User: The target is an HK97 gp10 family phage protein.

Target sequence: MDTEGEFAPATAAAARERYAALGSTAQVVVREVAKAMAMDADEYDRRVTNGVIETARDALFASLLEVRVGSRTEYESWLAEEGYDETAVEEVGSEHVGNVVWHAAPTGAVVAATFQDERRAAVGTLRRQAFGRVYRDLVAGSGDDDEADADGGDDADSGPDER

Starting binder sequence: MRRRFRRRFRRFRRGIRRIARRVRRLLFGGSPEPFNFPPNYADDEYFLESFLEEYGLDFPYEEIKEAFDEDFEENPYLYGILFLVFFILYNN

Folding the sequences together gives this model.
Amino acid sequence: MDTEGEFAPATAAAARERYAALGSTAQVVVREVAKAMAMDADEYDRRVTNGVIETARDALFASLLEVRVGSRTEYESWLAEEGYDETAVEEVGSEHVGNVVWHAAPTGAVVAATFQDERRAAVGTLRRQAFGRVYRDLVAGSGDDDEADADGGDDADSGPDER
Amino acid sequence: MRRRFRRRFRRFRRGIRRIARRVRRLLFGGSPEPFNFPPNYADDEYFLESFLEEYGLDFPYEEIKEAFDEDFEENPYLYGILFLVFFILYNN
């Protein structure tokens, strides 16, 4: 049984903290790629959007996630030892495939997928699946949500609480 | 195959290793996280293809395949991110 990556947050708060810390790194990624493409200032302003930076941030976060790799027997033994039952597991792929990649999320869920020979691709795909299924909603509050709650503005649902 | 894409991709490729090293330092705070798997061209190719396909991006695979033949010591997940950003920016 192998492990790739070290980031397995124990709480939603730990996940949000890491995601917030990646904001400046995501900006560096986008700026450096744009410079390598020889973008001038006008092109940069047109092509570099907040959505591009957010996509880079999401991908950076996912790339850090701890992924366990093993045989089906190792995976099932791990689930039993850690106390996970079938309701906690979201597995994709065939039972007949002998290798499994998986990630234990802070929600108590386990995201898993099977693979035959393409371990590196399976790890990457699992990280992206775990982000999409678990972490996107956890981090969608952004690092600034406490600021919005704490200050004198009212909570705003859509529309009704505008000043 | 477009001449403008080829020029921009080649320029991006010349800088990609420096970008990856800088980003790696930011991610890990200067702590070395060894990427102990040498890049395998076939594995990197399959990973990148599936990664870009997930984002619905048109993939000029043959142009990228030549680039990966030379970049075998860097983190392929970080390379995947850098290529993702390149393709999004190119298509924006």

Advisor: All structures and binding effects discussed here are inferred by computation, not measured.

User: Would F28H with Y55F help or hurt the interaction with the target?

Advisor: Neither, really, by prediction. F28, in the binder's first helix, rests against target L64, and Y55, in the second, against target T55. Neither replacement keeps a steady contact, but binder L27 now reaches L64, which may compensate. The starting design remains the parent sequence.

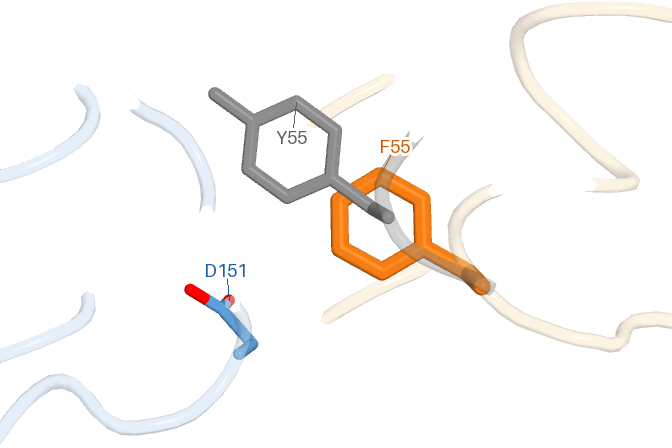
Y55F near target D151, with the old binder overlaid on the new pose, the old side chain gray, the new one orange and the target blue. The close-ups each come from a single predicted structure, whose polar contacts are dashed; only those that persist from model to model count as bonds in the text.

User: Would F47I be a gain or a loss for binding?

Advisor: Neither one is predicted. In the second helix, F47 lies against target G124, while isoleucine touches target R120 and A121 instead. One nonpolar contact seems to serve about as well as another here. The parent sequence keeps F47.

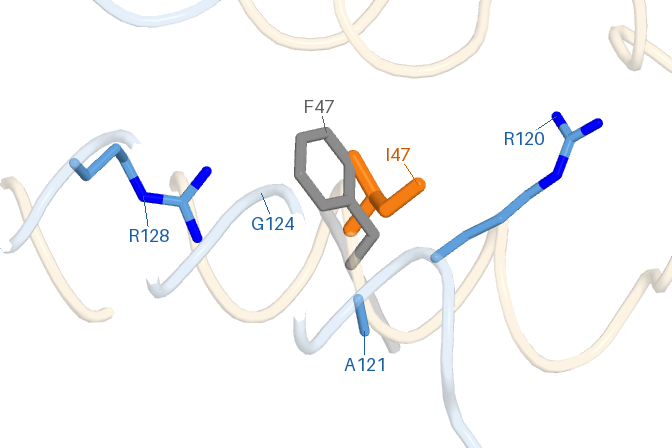
F47I with target R120, A121, G124 and R128.

User: Does the F51Y candidate retain less affinity than the parent sequence?

Advisor: No, its predicted affinity is about the same. Both rings, projecting from the second helix, lean on target R128. The added hydroxyl finds no steady partner on the target, and the substitution is not kept.

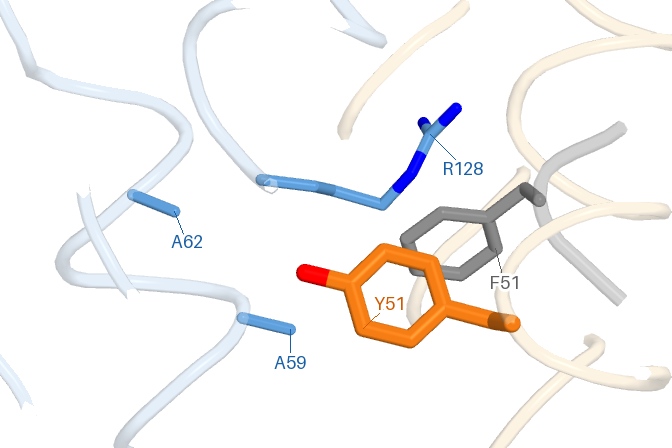
F51Y with target A59, A62 and R128.

User: Evaluate how F51I with Y77R affects this binder.

Advisor: It probably outperforms the parent sequence. I51 still sits against target R128, so the visible change is at position 77, in the fifth helix. Tyrosine hydrogen-bonds to target E4 and the R120 backbone and touches V123 and G124. Arginine instead forms a salt bridge with target E6 and lies along S63, hydrogen-bonding to its backbone, though it also nears the positive R127.

Binder F28 gains contact with target E6, and binder D43 with target E118 and the R120 backbone. The salt bridge is a plausible benefit, but neither substitution can take the credit alone. Both enter the parent sequence.

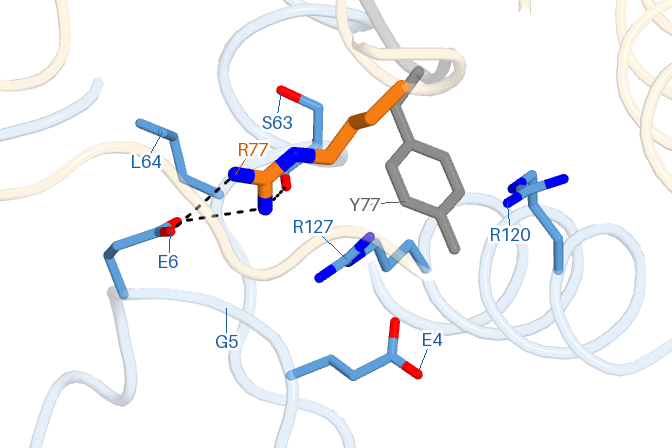
Y77R with target residues including E4, E6, S63, R120 and R127.

User: In the computational model, does E53W with L89W tighten or loosen the complex?

Advisor: It loosens the modelled complex greatly. Position 53, in the second helix, has no steady target contact either way. L89, in the fifth, nestles among target V33, A34, M37, M39, R47, V48 and V52. Tryptophan keeps those neighbors and adds V30, yet binder F47 loses target R120 and A121. The larger ring may crowd the pocket, although W53 could also be responsible. Both are dropped.

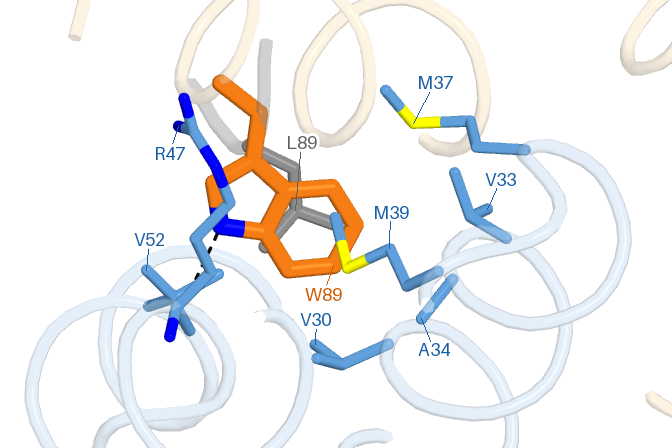
L89W among target V30, V33, A34, M37, M39, R47 and V52.

User: Before I put F28H alone on the order sheet, does it hurt binding?

Advisor: Yes, predicted binding suffers. F28 now touches target E6 as well as L64, and the smaller, more polar histidine holds neither. Binder D43 also loses its backbone hydrogen bonds to target R120 and A121. The earlier candidate with H28 included Y55F and had no E6 contact to lose, which may explain the difference. F28 stays.

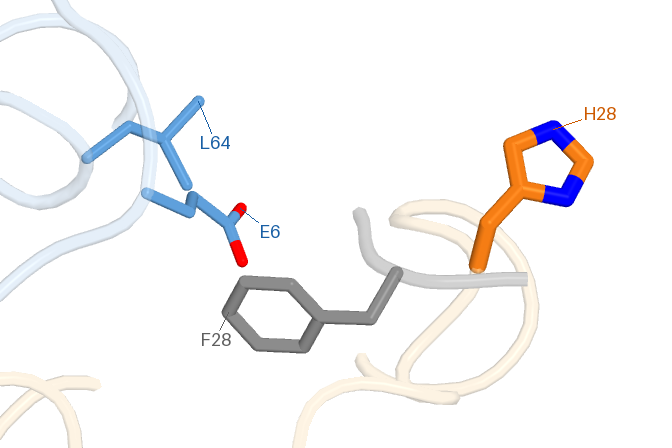
F28H with target E6 and L64.

User: Would E74R help or hurt the interaction?

Advisor: It is predicted to help. Neither residue at this fourth-helix position touches the target steadily, and binder L27 even loses target T25, so the contacts do not explain the gain. Reversing the charge might suit a target that is acidic overall, or steady the binder's own fold. R74 joins I51 and R77 in the parent sequence.

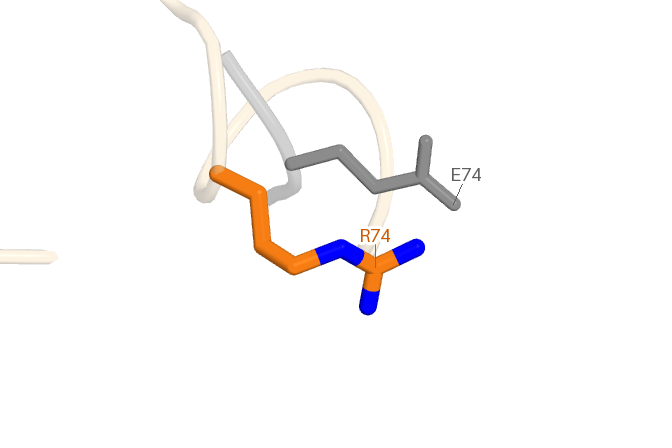
E74R, with no target residue close enough to be drawn.

User: Would N40F be a gain or a loss?

Advisor: A large predicted loss. N40, in a binder loop, only grazes target D117, and phenylalanine finds no steady partner. Nearby, binder D43 loses target E118 and its hydrogen bond to the R120 backbone, while binder F47 loses target A121. Asparagine often supports turns, so a bulky ring may reshape the loop that positions these residues. N40 stays.

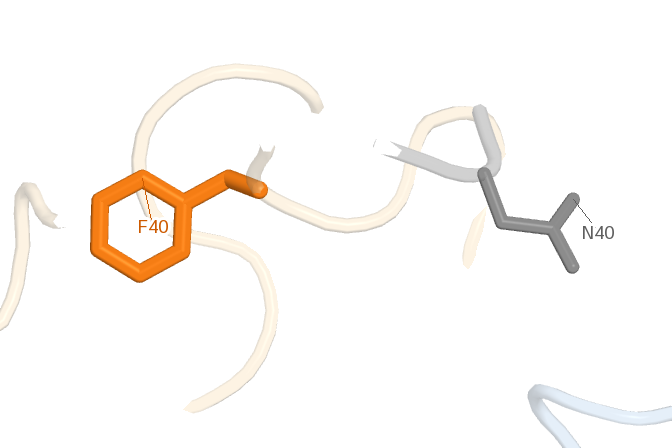
N40F, with the old binder overlaid on the new pose and no target residue near enough to show.

User: Does the candidate with D43E and E73L retain less affinity than the parent sequence?

Advisor: Yes, far less in the prediction. D43, in the same loop, hydrogen-bonds to the backbone of target R119 and R120, despite the negative E118 beside it. Glutamate keeps the R119 bond and the nearby like charge but loses the R120 bond, perhaps because it is too long. Position 73, in the fourth helix, just brushes target R120 either way, but losing its charge could matter too. Neither substitution is kept.

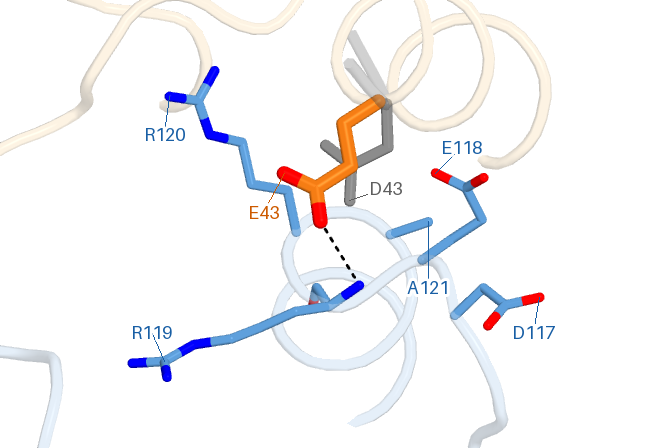
D43E with target D117, E118, R119, R120 and A121.

User: Evaluate F37E with I81V against the parent sequence.

Advisor: It probably matches the parent sequence. F37, in a loop, has no steady target contact, and glutamate there brings a negative charge near target E4. In the fifth helix, V81 touches target A59 and L60 just as isoleucine does. Binder L27 and L82 gain contacts with target T25 and V29, respectively, possibly offsetting small losses at target E118 and A121. The parent sequence is unchanged.

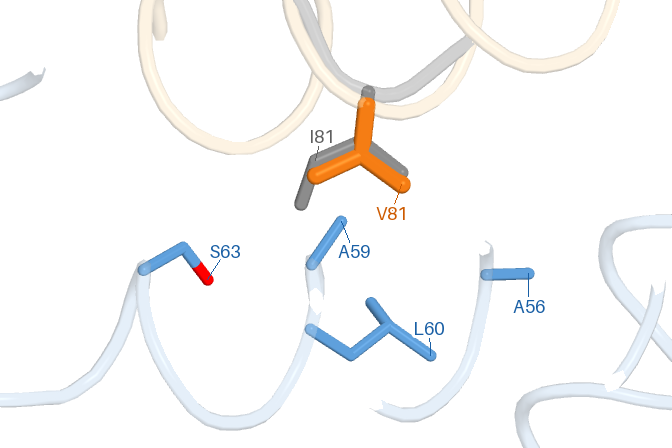
I81V with target A56, A59, L60 and S63.

User: In the model, does I81V alone tighten or loosen the complex?

Advisor: It loosens the modelled complex considerably. Valine still meets target A59 and L60, but binder I51 loses target R128. A side chain one carbon shorter might let the helices settle differently. However, the same valine is tolerated alongside F37E, and the contacts do not explain why, so its cost appears to depend on context. I81 stays.

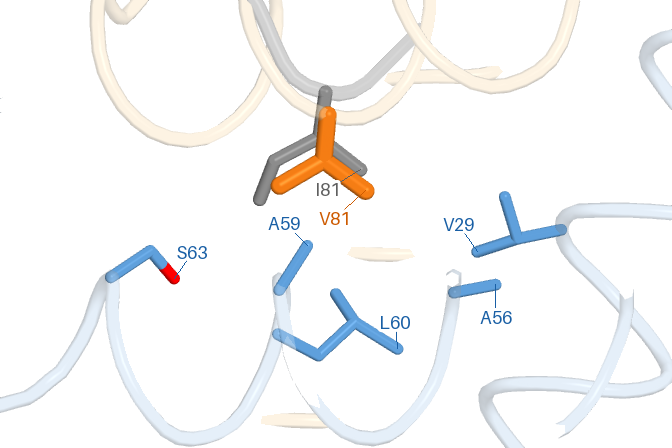
I81V with target V29, A56, A59, L60 and S63.

User: Before I order F28H on the parent sequence that carries R74, does it hurt binding?

Advisor: Yes, binding is predicted to weaken. Here F28 touches only target E6, and histidine gives that up with no other contact changing. This supports the idea that phenylalanine is useful beside E6, the residue that binder R77 also engages. F28 is retained.

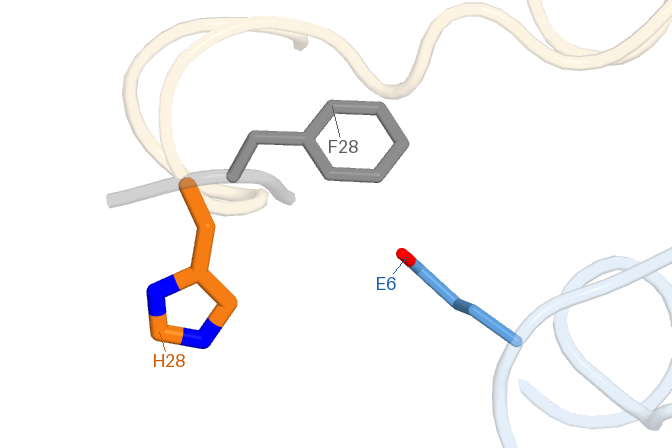
F28H beside target E6.

User: Would E49R with Y90W help or hurt?

Advisor: Neither, really, according to the prediction. Position 49, in the second helix, makes no steady target contact with either charge. In the fifth helix, W90 rests on target M37 like tyrosine and keeps the hydrogen bond from its backbone to target R47, which needs no particular side chain. Either ring seems to fit, and adding positive charge is evidently no guarantee of improvement. Neither substitution carries forward.

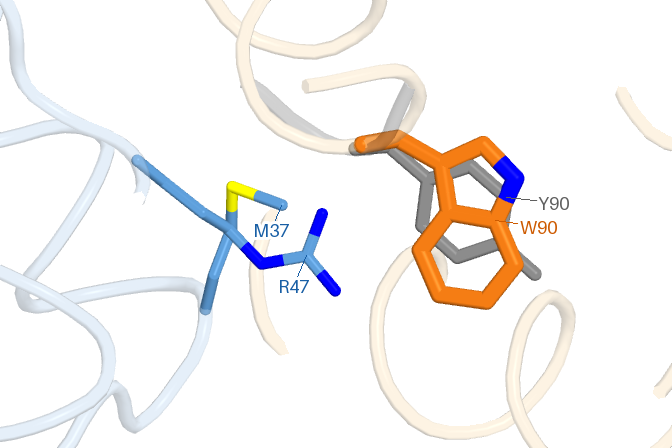
Y90W with target M37 and R47.

User: Would L89K be a gain or a loss?

Advisor: A large predicted loss. Leucine fills the mostly nonpolar pocket around target V33, M37, M39 and V52. With lysine, the model cannot place the binder reliably, so no new contacts can be described. The likely reason is the cost of burying a charge, especially near the positive target R47. L89 stays.

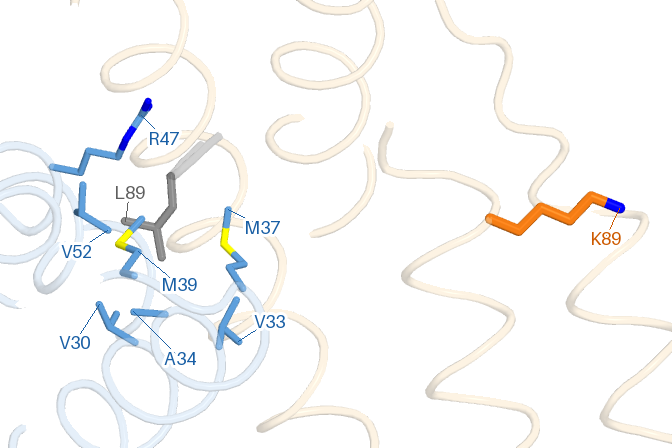
L89K overlaid on the earlier design's pose, among target V30, V33, A34, M37, M39, R47 and V52.

User: Does the S50D candidate retain less affinity than the parent sequence?

Advisor: Yes, much less is predicted. S50, in the second helix, makes only glancing contact with target A121, T125 and R128. Aspartate forms a salt bridge with R128, but binder Y46 loses target E118, and binder F47 loses target R120 and A121. A larger, charged group may push this helix out of place, costing more than the bridge returns. S50 is kept.

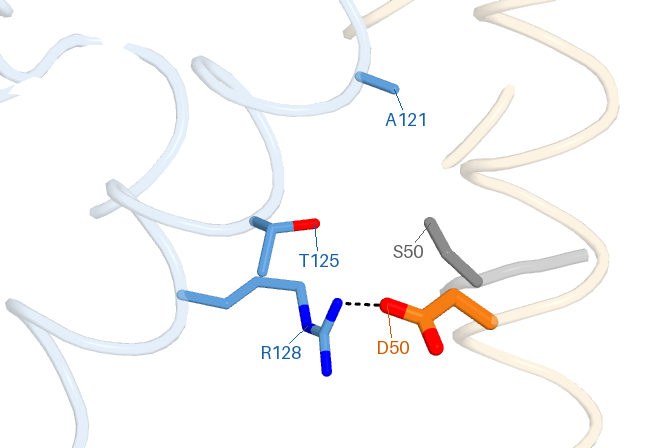
S50D with target A121, T125 and R128.

User: Evaluate how G15N with F28H affects the binder.

Advisor: It probably underperforms the parent sequence by a wide margin. G15, in the first helix, has no steady target contact, whereas asparagine presses on target A36. H28 again loses target E6, and binder D43 loses contacts with target E118 and R120. The drop exceeds that of F28H alone, suggesting that N15 adds a penalty, perhaps through crowding. Both are set aside.

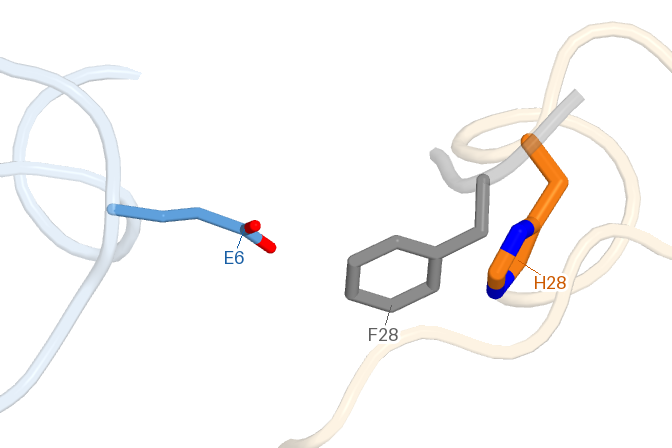
F28H with target E6, in the candidate that also carries G15N.

User: In the model, does L27S with F35H tighten or loosen the complex?

Advisor: It loosens the modelled complex sharply, and the binder shifts position. L27, in the first helix, rests on target L60. S27 loses that contact and hydrogen-bonds through its backbone to target T25. Binder D43 and D44 also lose their hydrogen bond and salt bridge, respectively, to target R120. Removing a nonpolar anchor is a plausible cause, but position 35, in a loop and without steady target contact either way, could affect the fold. Neither substitution is kept.

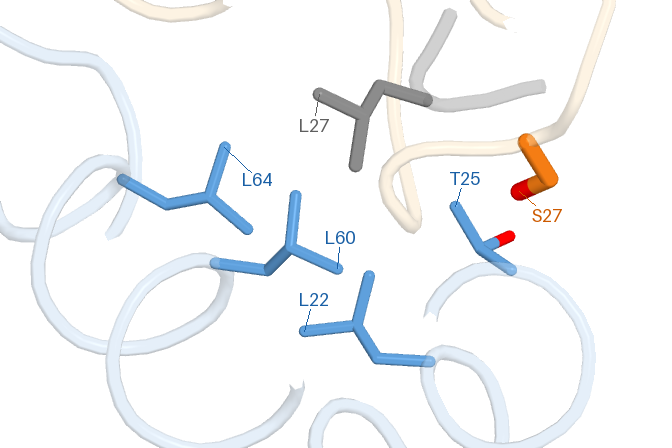
L27S with target L22, T25, L60 and L64.

User: Which design comes out best, and what does this target want from a binder?

Advisor: The best design carries F51I, E74R and Y77R. It is predicted to bind far better than the starting design, with a confidently modelled interface.

Final binder sequence: MRRRFRRRFRRFRRGIRRIARRVRRLLFGGSPEPFNFPPNYADDEYFLESILEEYGLDFPYEEIKEAFDEDFERNPRLYGILFLVFFILYNN

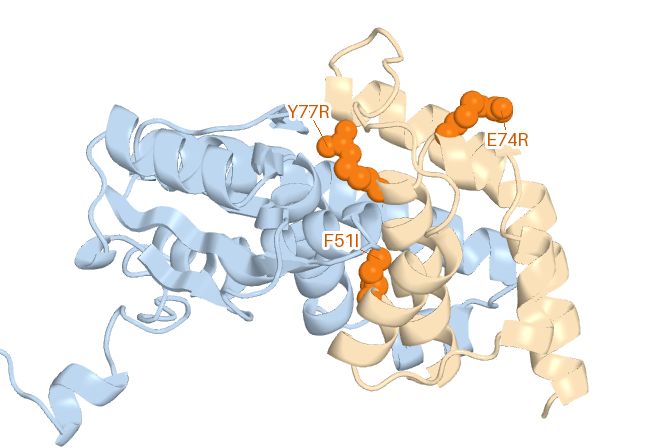
The final complex, with the target pale blue, the binder pale orange and the side chains that differ from the start shown as orange spheres.

The predictions favor a nonpolar center, with binder L89 in the pocket around target V33, M37 and V52, and binder I81 and L27 against target L60. Phenylalanine is preferred to histidine at binder position 28, beside target E6. Binder positions 47, 51 and 90 appear more flexible, accepting the other nonpolar or aromatic side chains tried.

Around that center, they favor binder R77 reaching target E6, introduced together with I51, and the short D43 bonding to the backbone of target R119 and R120. Binder R74 is favored despite having no steady contact.

They disfavor charge at binder position 89, aspartate at 50 and phenylalanine at 40. Valine at 81 is risky, and paired substitutions suggest caution with extra bulk at 15, 43 and 89 or serine at 27. Several weaker candidates gain a contact while losing others along target E118 to A121, so the predictions favor keeping that patch intact.